The target is a SirA family protein from Wenzhouxiangella marina. Its site is a mostly helical surface, bordered by loops, where hydrophobic side chains lie among charged ones.

Target sequence: MTNAGSLSDSKPVEPTRRLDTSGKLCPVPVVEARSMLAEMRPGEVLDVIATDPLAELDLAVMCERTGHRLLSAVTRDGVVRVRIEVGVDSRAR

The binder is a nanobody that starts as: QVQLVESGGGLVQPGGSLRLSCAASGFTFSGSTMNWYRQVPGQGLEWVTSILISGRTYYADSVKGRFTVSRDNPKSTVSLQMNSLKPEDTGVYYCMALDFSGPIKAHWGQGTQVTVSS

Predicted structure:
């Protein structure tokens, strides 16, 4: 269930990759997200699913330090979905 | 060797105040988000508050307006001022550092007991 449809790249279907960290606690969601983003190309989008209440905060801090861009965070029924765009520069400071 | 040592816990009446402190060593304190968690009897581990590397603060809804987190980077300490305490605030309070200065690592303290007794 990890396949993405690549033939319809003109459609406004957003994430390039998906990472489901449901049931995992801090720091696992942010560690796994950072690792996956490092493998992705600039401009690609990671969709992170988490149930840890700190996930959004940890991901925001990680994005700030790594140069990735936090696009959105939406919480529904205890599940947060965070979308992160891989950044083109690595200004870490 | 990483250490986080909490202090300031104790027994307090409802409506009272306590100030917790967490002394940190062995890691880059200024490159870490500092967090307070609590283990409440009959409930799992609950996030209470965080103070970011930037100094920005966030609070669980259950403690907003009553608790204030602060950090002192030169002294490598984080503090939690707890006011208007309620019996439901009873628990073991843990300091946790999420260290972003290298590979992301979590460092946990041993905890300090807070008891709010009627």
């Amino acid at each position: 269930m990890t396949n993405a449809g690549s033939l319809s790249d003109s459609k406004p279907v957003e994430p390039t990759r998906r990472l489901d960290t449901s049931g995992k606690l801090c720091p696992v969601p942010v560690v796994e997200a950072r690792s996956m983003l490092a493998e992705m190309r600039p401009g690609e989008v990671l969709d992170v699913i988490a149930t840890d209440p700190l996930a959004e905060l940890d991901l925001a801090v990680m994005c700030e330090r790594t140069g990735h861009r936090l696009l959105s965070a939406v919480t529904r029924d205890g599940v947060v979905r965070v979308r992160i765009e891989v950044g083109v520069d690595s200004r870490a400071r | 060797q990483v250490q986080l040592v909490e202090s300031g816990g104790g027994l307090v009446q409802p409506g009272g105040s306590l100030r917790l402190s967490c002394a940190a060593s062995g890691f880059t304190f200024s490159g870490s988000t500092m967090n307070w968690y609590r283990q409440v009897p009959g409930q799992g581990l609950e996030w209470v508050t965080s103070i970011l590397i930037s100094g920005r603060t966030y609070y669980a809804d259950s403690v907003k307006g009553r608790f204030t987190v602060s950090r002192d980077n030169p002294k490598s300490t984080v503090s939690l001022q707890m006011n208007s305490l309620k019996p439901e605030d009873t628990g073991v309070y843990y300091c946790m550092a999420l260290d972003f200065s290298g590979p992301i690592k979590a460092h946990w303290g041993q905890g300090t007991q807070v008891t709010v007794s009627s």

Numbering runs sequentially along each chain rather than following an antibody scheme. Every structure and outcome here is a computed prediction, not an experimental measurement.

Initially, the binder's CDR3 covers target C26, P27, V30, V31, R34, D58, V61, M62 and R65. Its CDR2 meets target L57, V61 and R65, while framework residues Y37 and W47 rest on target L54. Each variant is compared with the parent, the best design so far.

F100I replaces the CDR3 ring that lies against target V61, M62 and R65. The calculation strongly disfavors it and finds no reliable binding pose. Isoleucine is hydrophobic too, so the site probably needs the ring's reach and flat face.

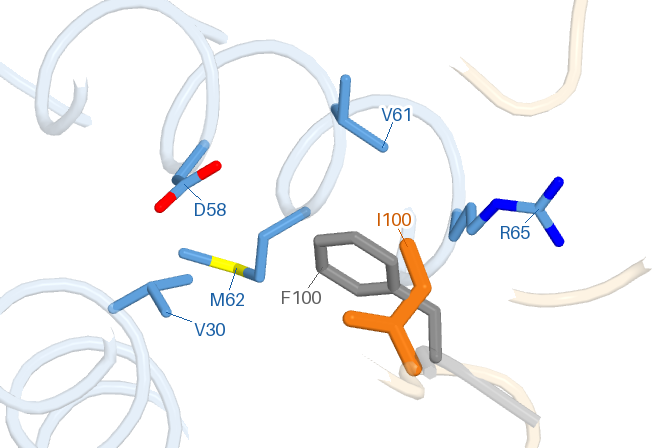
F100I near target V30, D58, V61, M62 and R65, with the old side chain gray, the new one orange and target residues blue. Here and below, any dashes link polar atoms that lie close in one sampled model; the description keeps to bonds found in a majority of the models.

I53E/L98Q/F100L changes the binder's contacts with target R65 (from I53), C26, P27 and D58 (from L98), and V61, M62 and R65 (from F100). The modelled interface deteriorates sharply, leaving no dependable pose. Lost hydrophobic packing is plausible, but no single substitution can be blamed.

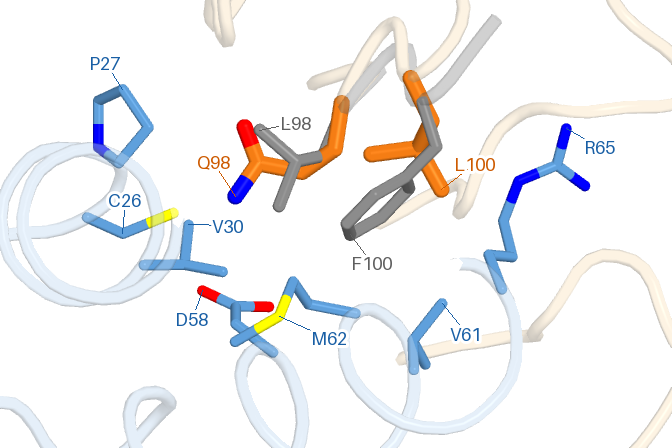
F100L and L98Q, overlaid on the parent's pose, near target C26, P27, V61, M62 and R65.

I53S alone shrinks the CDR2 residue resting on target R65. It is expected to reduce affinity greatly, and its placement becomes uncertain. Arginine has a hydrocarbon stem, which serine may be too short and polar to cover.

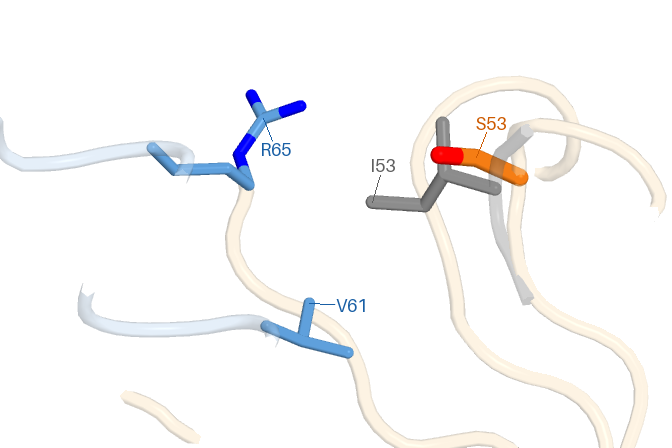
I53S, overlaid on the parent's pose, beside target V61 and R65.

S101R lengthens a CDR3 residue that grazes target R65. The variant is heavily disfavored by the calculation, with no convincing pose. Repulsion between the arginines is a likely cause.

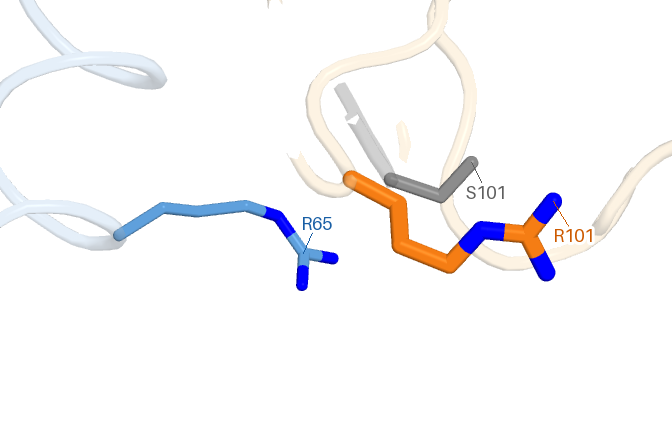
S101R beside target R65.

In T33I/L52W/L98V, binder T33 brushes target V61, binder L52 sits against that valine, and binder L98 covers target C26, P27 and D58. The modelled interface deteriorates badly and has no settled arrangement. Added bulk could crowd V61, or the shorter residue at 98 could leave a gap.

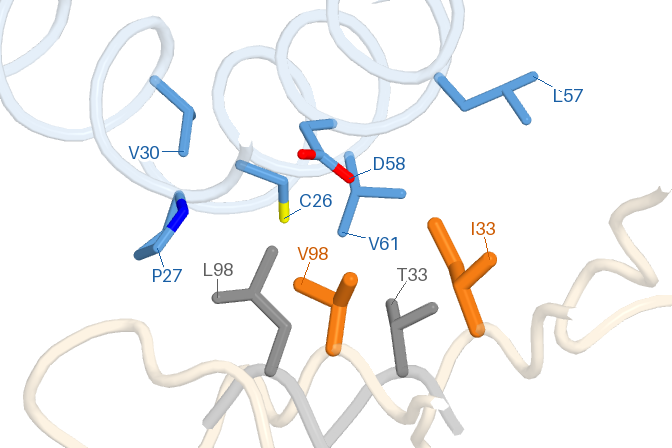
L98V and T33I near target C26, P27, D58 and V61.

P103E replaces a CDR3 proline with no lasting target contact. The calculation favors it. The glutamate lightly touches target R34, so charge complementarity may help, as might a backbone freed from proline's constraint. This variant becomes the parent.

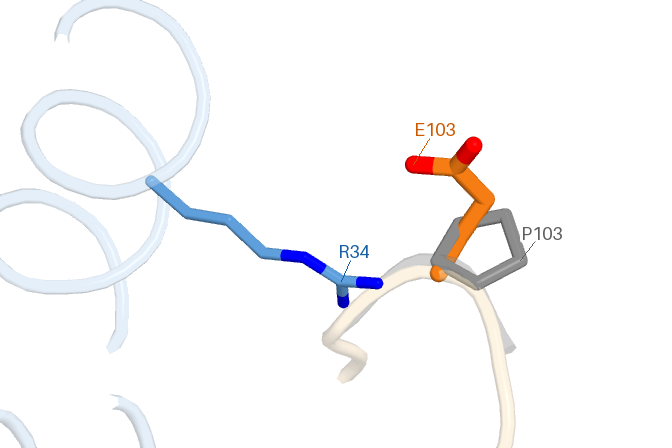
P103E beside target R34.

S101E/I104M/A106K alters CDR3 where S101 skims target R65, I104 covers target V30, V31 and R34, and A106 meets target P27. A large drop in affinity is expected, and no trustworthy pose emerges. Lysine may fit poorly in alanine's small space, though its effect is not isolated.

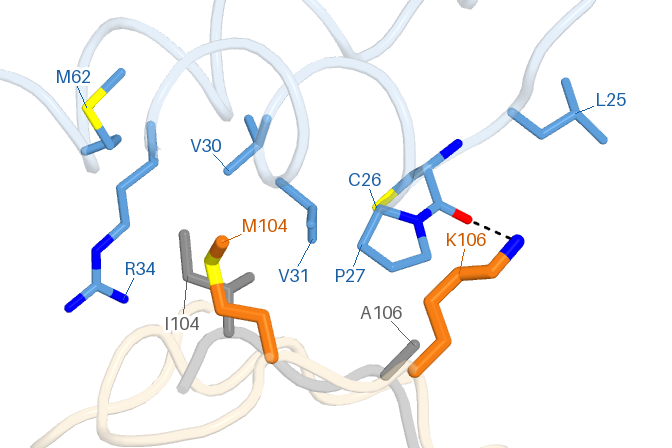
I104M and A106K near target P27, V30, V31 and R34.

I104Y puts an aromatic ring in place of the isoleucine against target V30, V31 and R34. The calculation strongly disfavors it and cannot place the binder confidently. This parent may not accommodate the changed shape, but there are no contacts to show why.

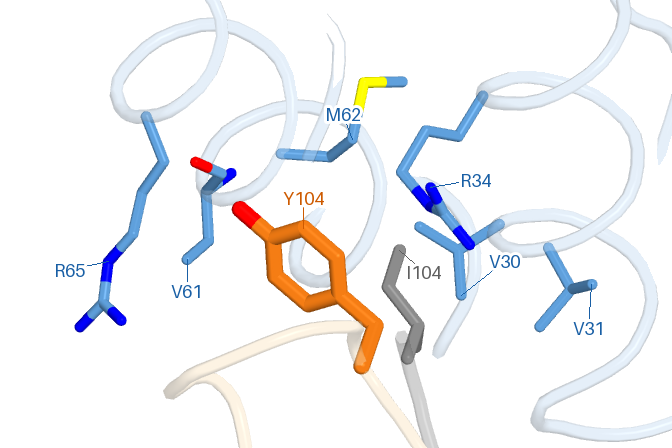
I104Y near target V30, V31 and R34.

M96L changes a residue at the base of CDR3 that only grazes target C26 in the current parent. The modelled interface improves greatly. Leucine now packs against C26, and other contacts appear: binder N35 meets target L54, binder Y37 hydrogen-bonds to target D52, and binder L45 meets target L25. The compact, branched side chain seems to let this whole face settle closer. M96L joins P103E in the parent.

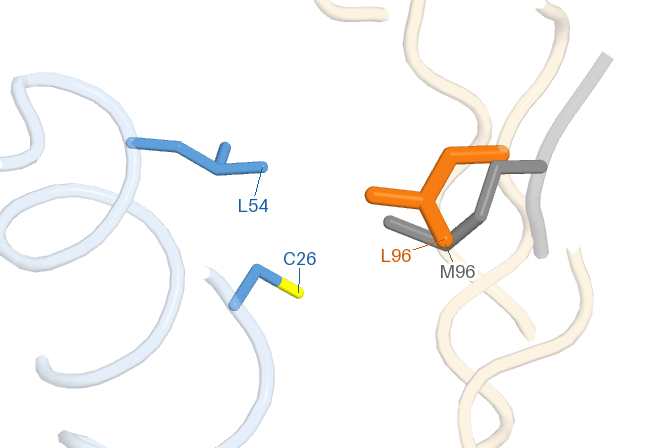
M96L near target C26 and L54.

T33E/S50W/F100D alters the light contacts of binder T33 with target D58 and V61 and of binder S50 with target L54 and L57, along with F100's packing on V61, M62 and R65. Predicted affinity falls steeply, without a credible pose. Acids near target D58, extra bulk and the missing ring could each contribute.

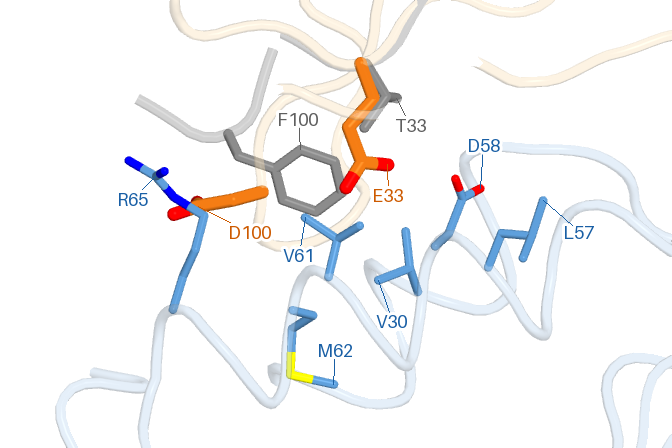
F100D and T33E, overlaid on the parent's pose, near target D58, V61, M62 and R65.

I104Y is now made in the parent carrying M96L, where the isoleucine still covers target V30, V31 and R34. Again the calculation strongly disfavors it, and the pose is unresolved. M96L is evidently not enough to make tyrosine acceptable here.

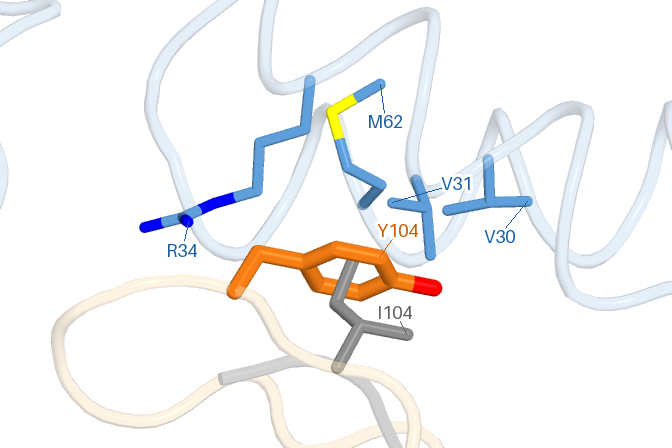
I104Y near target V30, V31, R34 and M62.

L98Y/F100L/I104L reshapes the CDR3 residues lying on target C26 and D58 (L98), V61, M62 and R65 (F100), and V30, V31 and R34 (I104). The modelled interface deteriorates severely, with no secure placement. All the replacements offer hydrophobic surface, suggesting that shape matters as well.

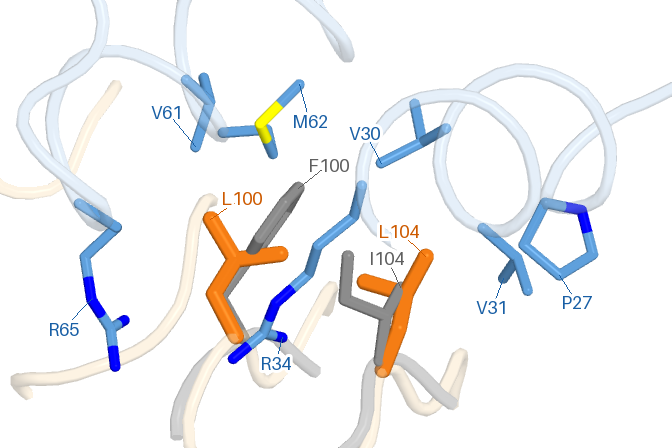
F100L and I104L near target V30, V31, R34, V61, M62 and R65.

K105I removes a charge from a CDR3 position without steady target contact. Predicted affinity is essentially unchanged. Isoleucine makes no lasting contact either, which probably explains the tolerance, and the parent keeps its lysine.

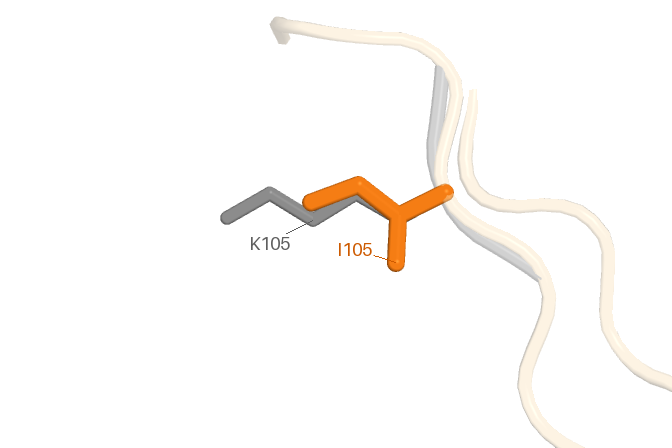
K105I, with no target residue close enough to draw.

T33A trims the CDR1 threonine that brushes target D58 and V61. The variant is strongly disfavored by the calculation and lacks a reliable pose. Such light contacts hardly explain this, though threonine might support the neighboring binder loops.

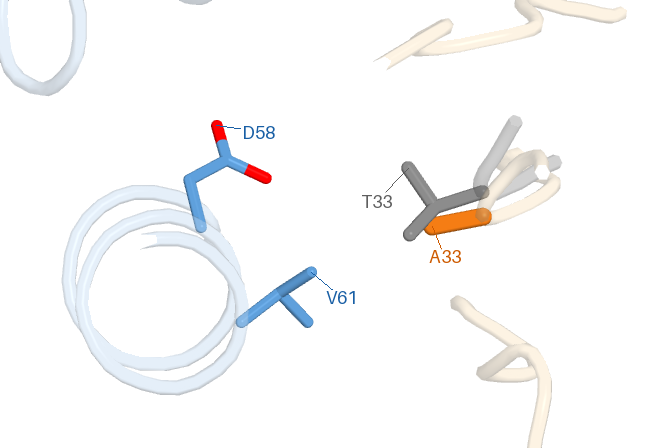
T33A near target D58 and V61.

I53V removes one carbon from the binder residue that now just reaches target R65. A large reduction in affinity is expected. Valine has no steady target contact, suggesting that reach matters here, although the effect is surprising for so faint a contact.

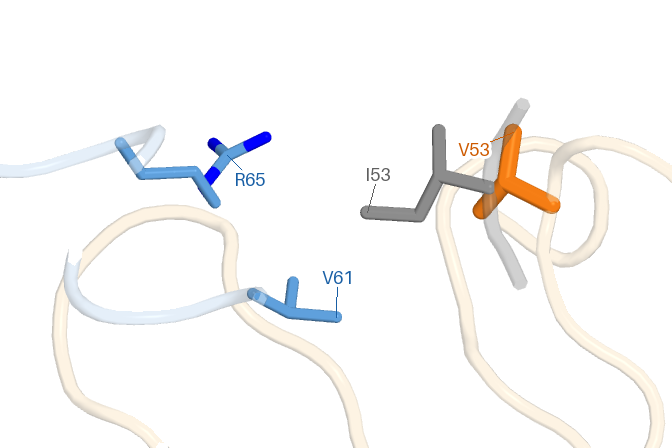
I53V beside target V61 and R65.

N35M replaces the CDR1 asparagine packed against target L54. The modelled interface deteriorates markedly, and the pose becomes doubtful. Methionine suits leucine chemically, but may be too long for this space.

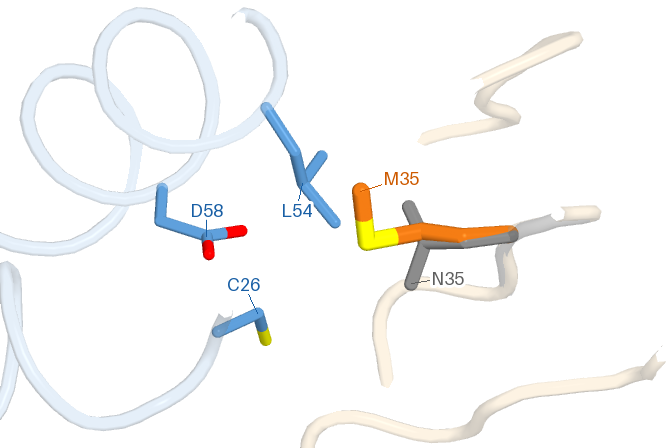
N35M, overlaid on the parent's pose, near target C26, L54 and D58.

T33Y/S50I/G102Y enlarges binder residues that lightly touch target D58 and V61 (T33), L54 and L57 (S50), and R34 (G102). The calculation disfavors it by a wide margin, yielding no firm pose. Crowding or the loss of glycine's flexibility could be responsible.

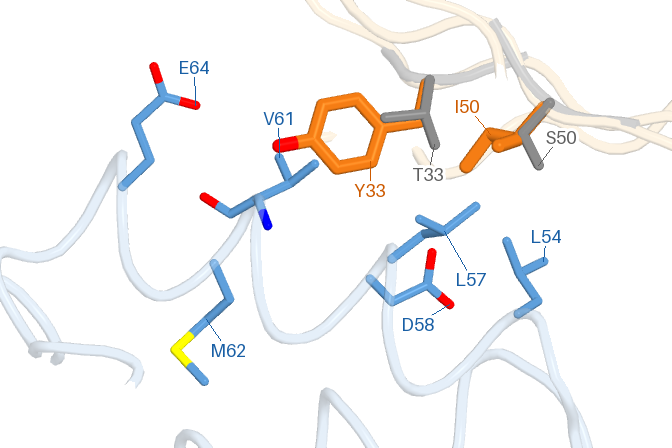
T33Y and S50I, overlaid on the parent's pose, near target L54, L57, D58 and V61.

S50E changes only the CDR2 serine skimming target L54 and L57. It is expected to reduce affinity substantially, and no clear pose remains. Glutamate probably brings too much bulk and charge beside those leucines and the acidic target D58.

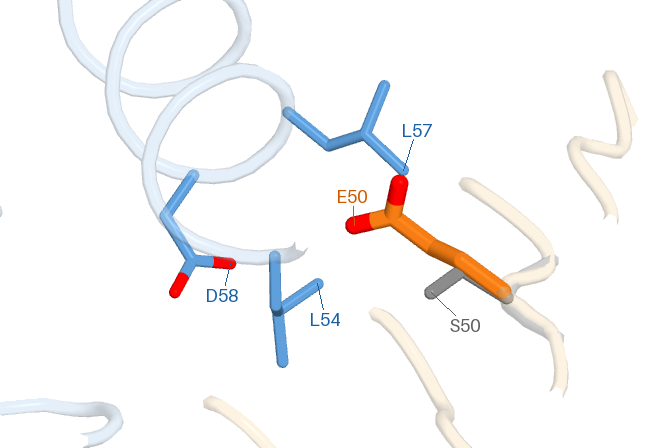
S50E, overlaid on the parent's pose, near target L54, L57 and D58.

I53L/I104Y/K105T changes binder I53, which grazes target R65, I104, which covers target V30, V31 and R34, and K105, which has no steady contact. The modelled interface improves. Binder L53 lightly touches both V61 and R65, Y104 keeps V30 and R34 while trading V31 for M62, and T105 remains out of contact. Since I104Y alone was strongly disfavored, one or both companions apparently help accommodate it, but their roles cannot be separated. All three substitutions are kept.

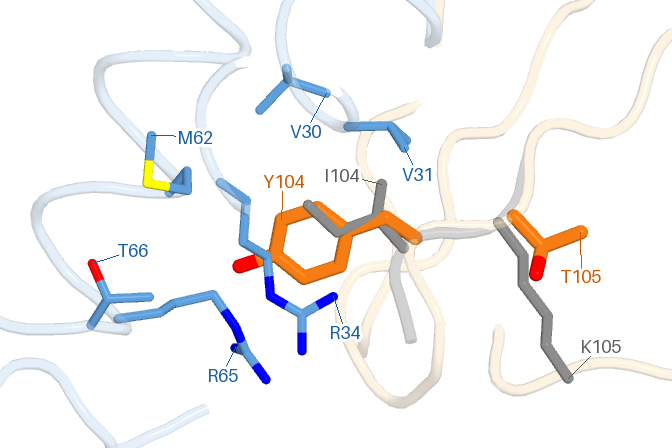
I104Y and K105T near target V30, V31, R34, M62, R65 and T66.

The best design overall is therefore I53L/M96L/P103E/I104Y/K105T. The calculation favors it greatly over the start and is confident of its interface.

Final sequence: QVQLVESGGGLVQPGGSLRLSCAASGFTFSGSTMNWYRQVPGQGLEWVTSILLSGRTYYADSVKGRFTVSRDNPKSTVSLQMNSLKPEDTGVYYCLALDFSGEYTAHWGQGTQVTVSS

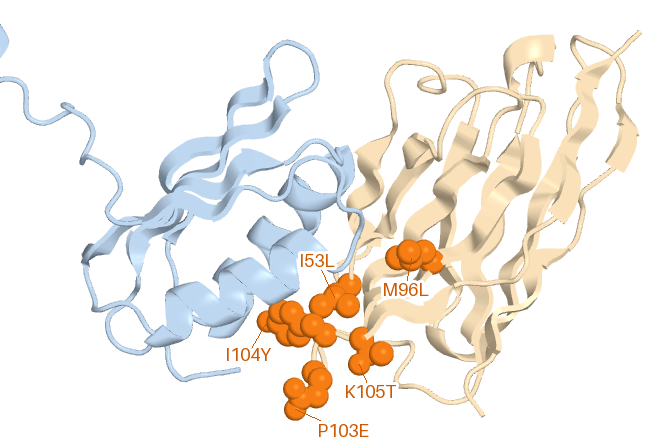
The final complex, with the target pale blue, the binder pale orange and side chains that differ from the start as orange spheres.

The predictions favor a binder that covers this target's hydrophobic patches with closely fitted side chains. Binder F100 supplies a ring against target D58, V61, M62 and R65, plus a backbone hydrogen bond to R65. Leucines at binder 96 and 98 cover target C26, with the small A106 beside target P27. Binder N35, Y37 and W47 surround target L54, and Y37 hydrogen-bonds to target D52, while binder L52 and Y58 meet target V61 and L57, respectively.

Near target R34, the predictions favor glutamate at binder 103 and a hydrophobic side chain at 104, either isoleucine or, in the company of I53L/K105T, tyrosine. Binder 53 appears to need the reach of isoleucine or leucine. The calculations argue against losing the ring at binder 100, placing arginine at 101, shortening 53, or replacing the compact T33, N35 and S50, even where their contacts look minor.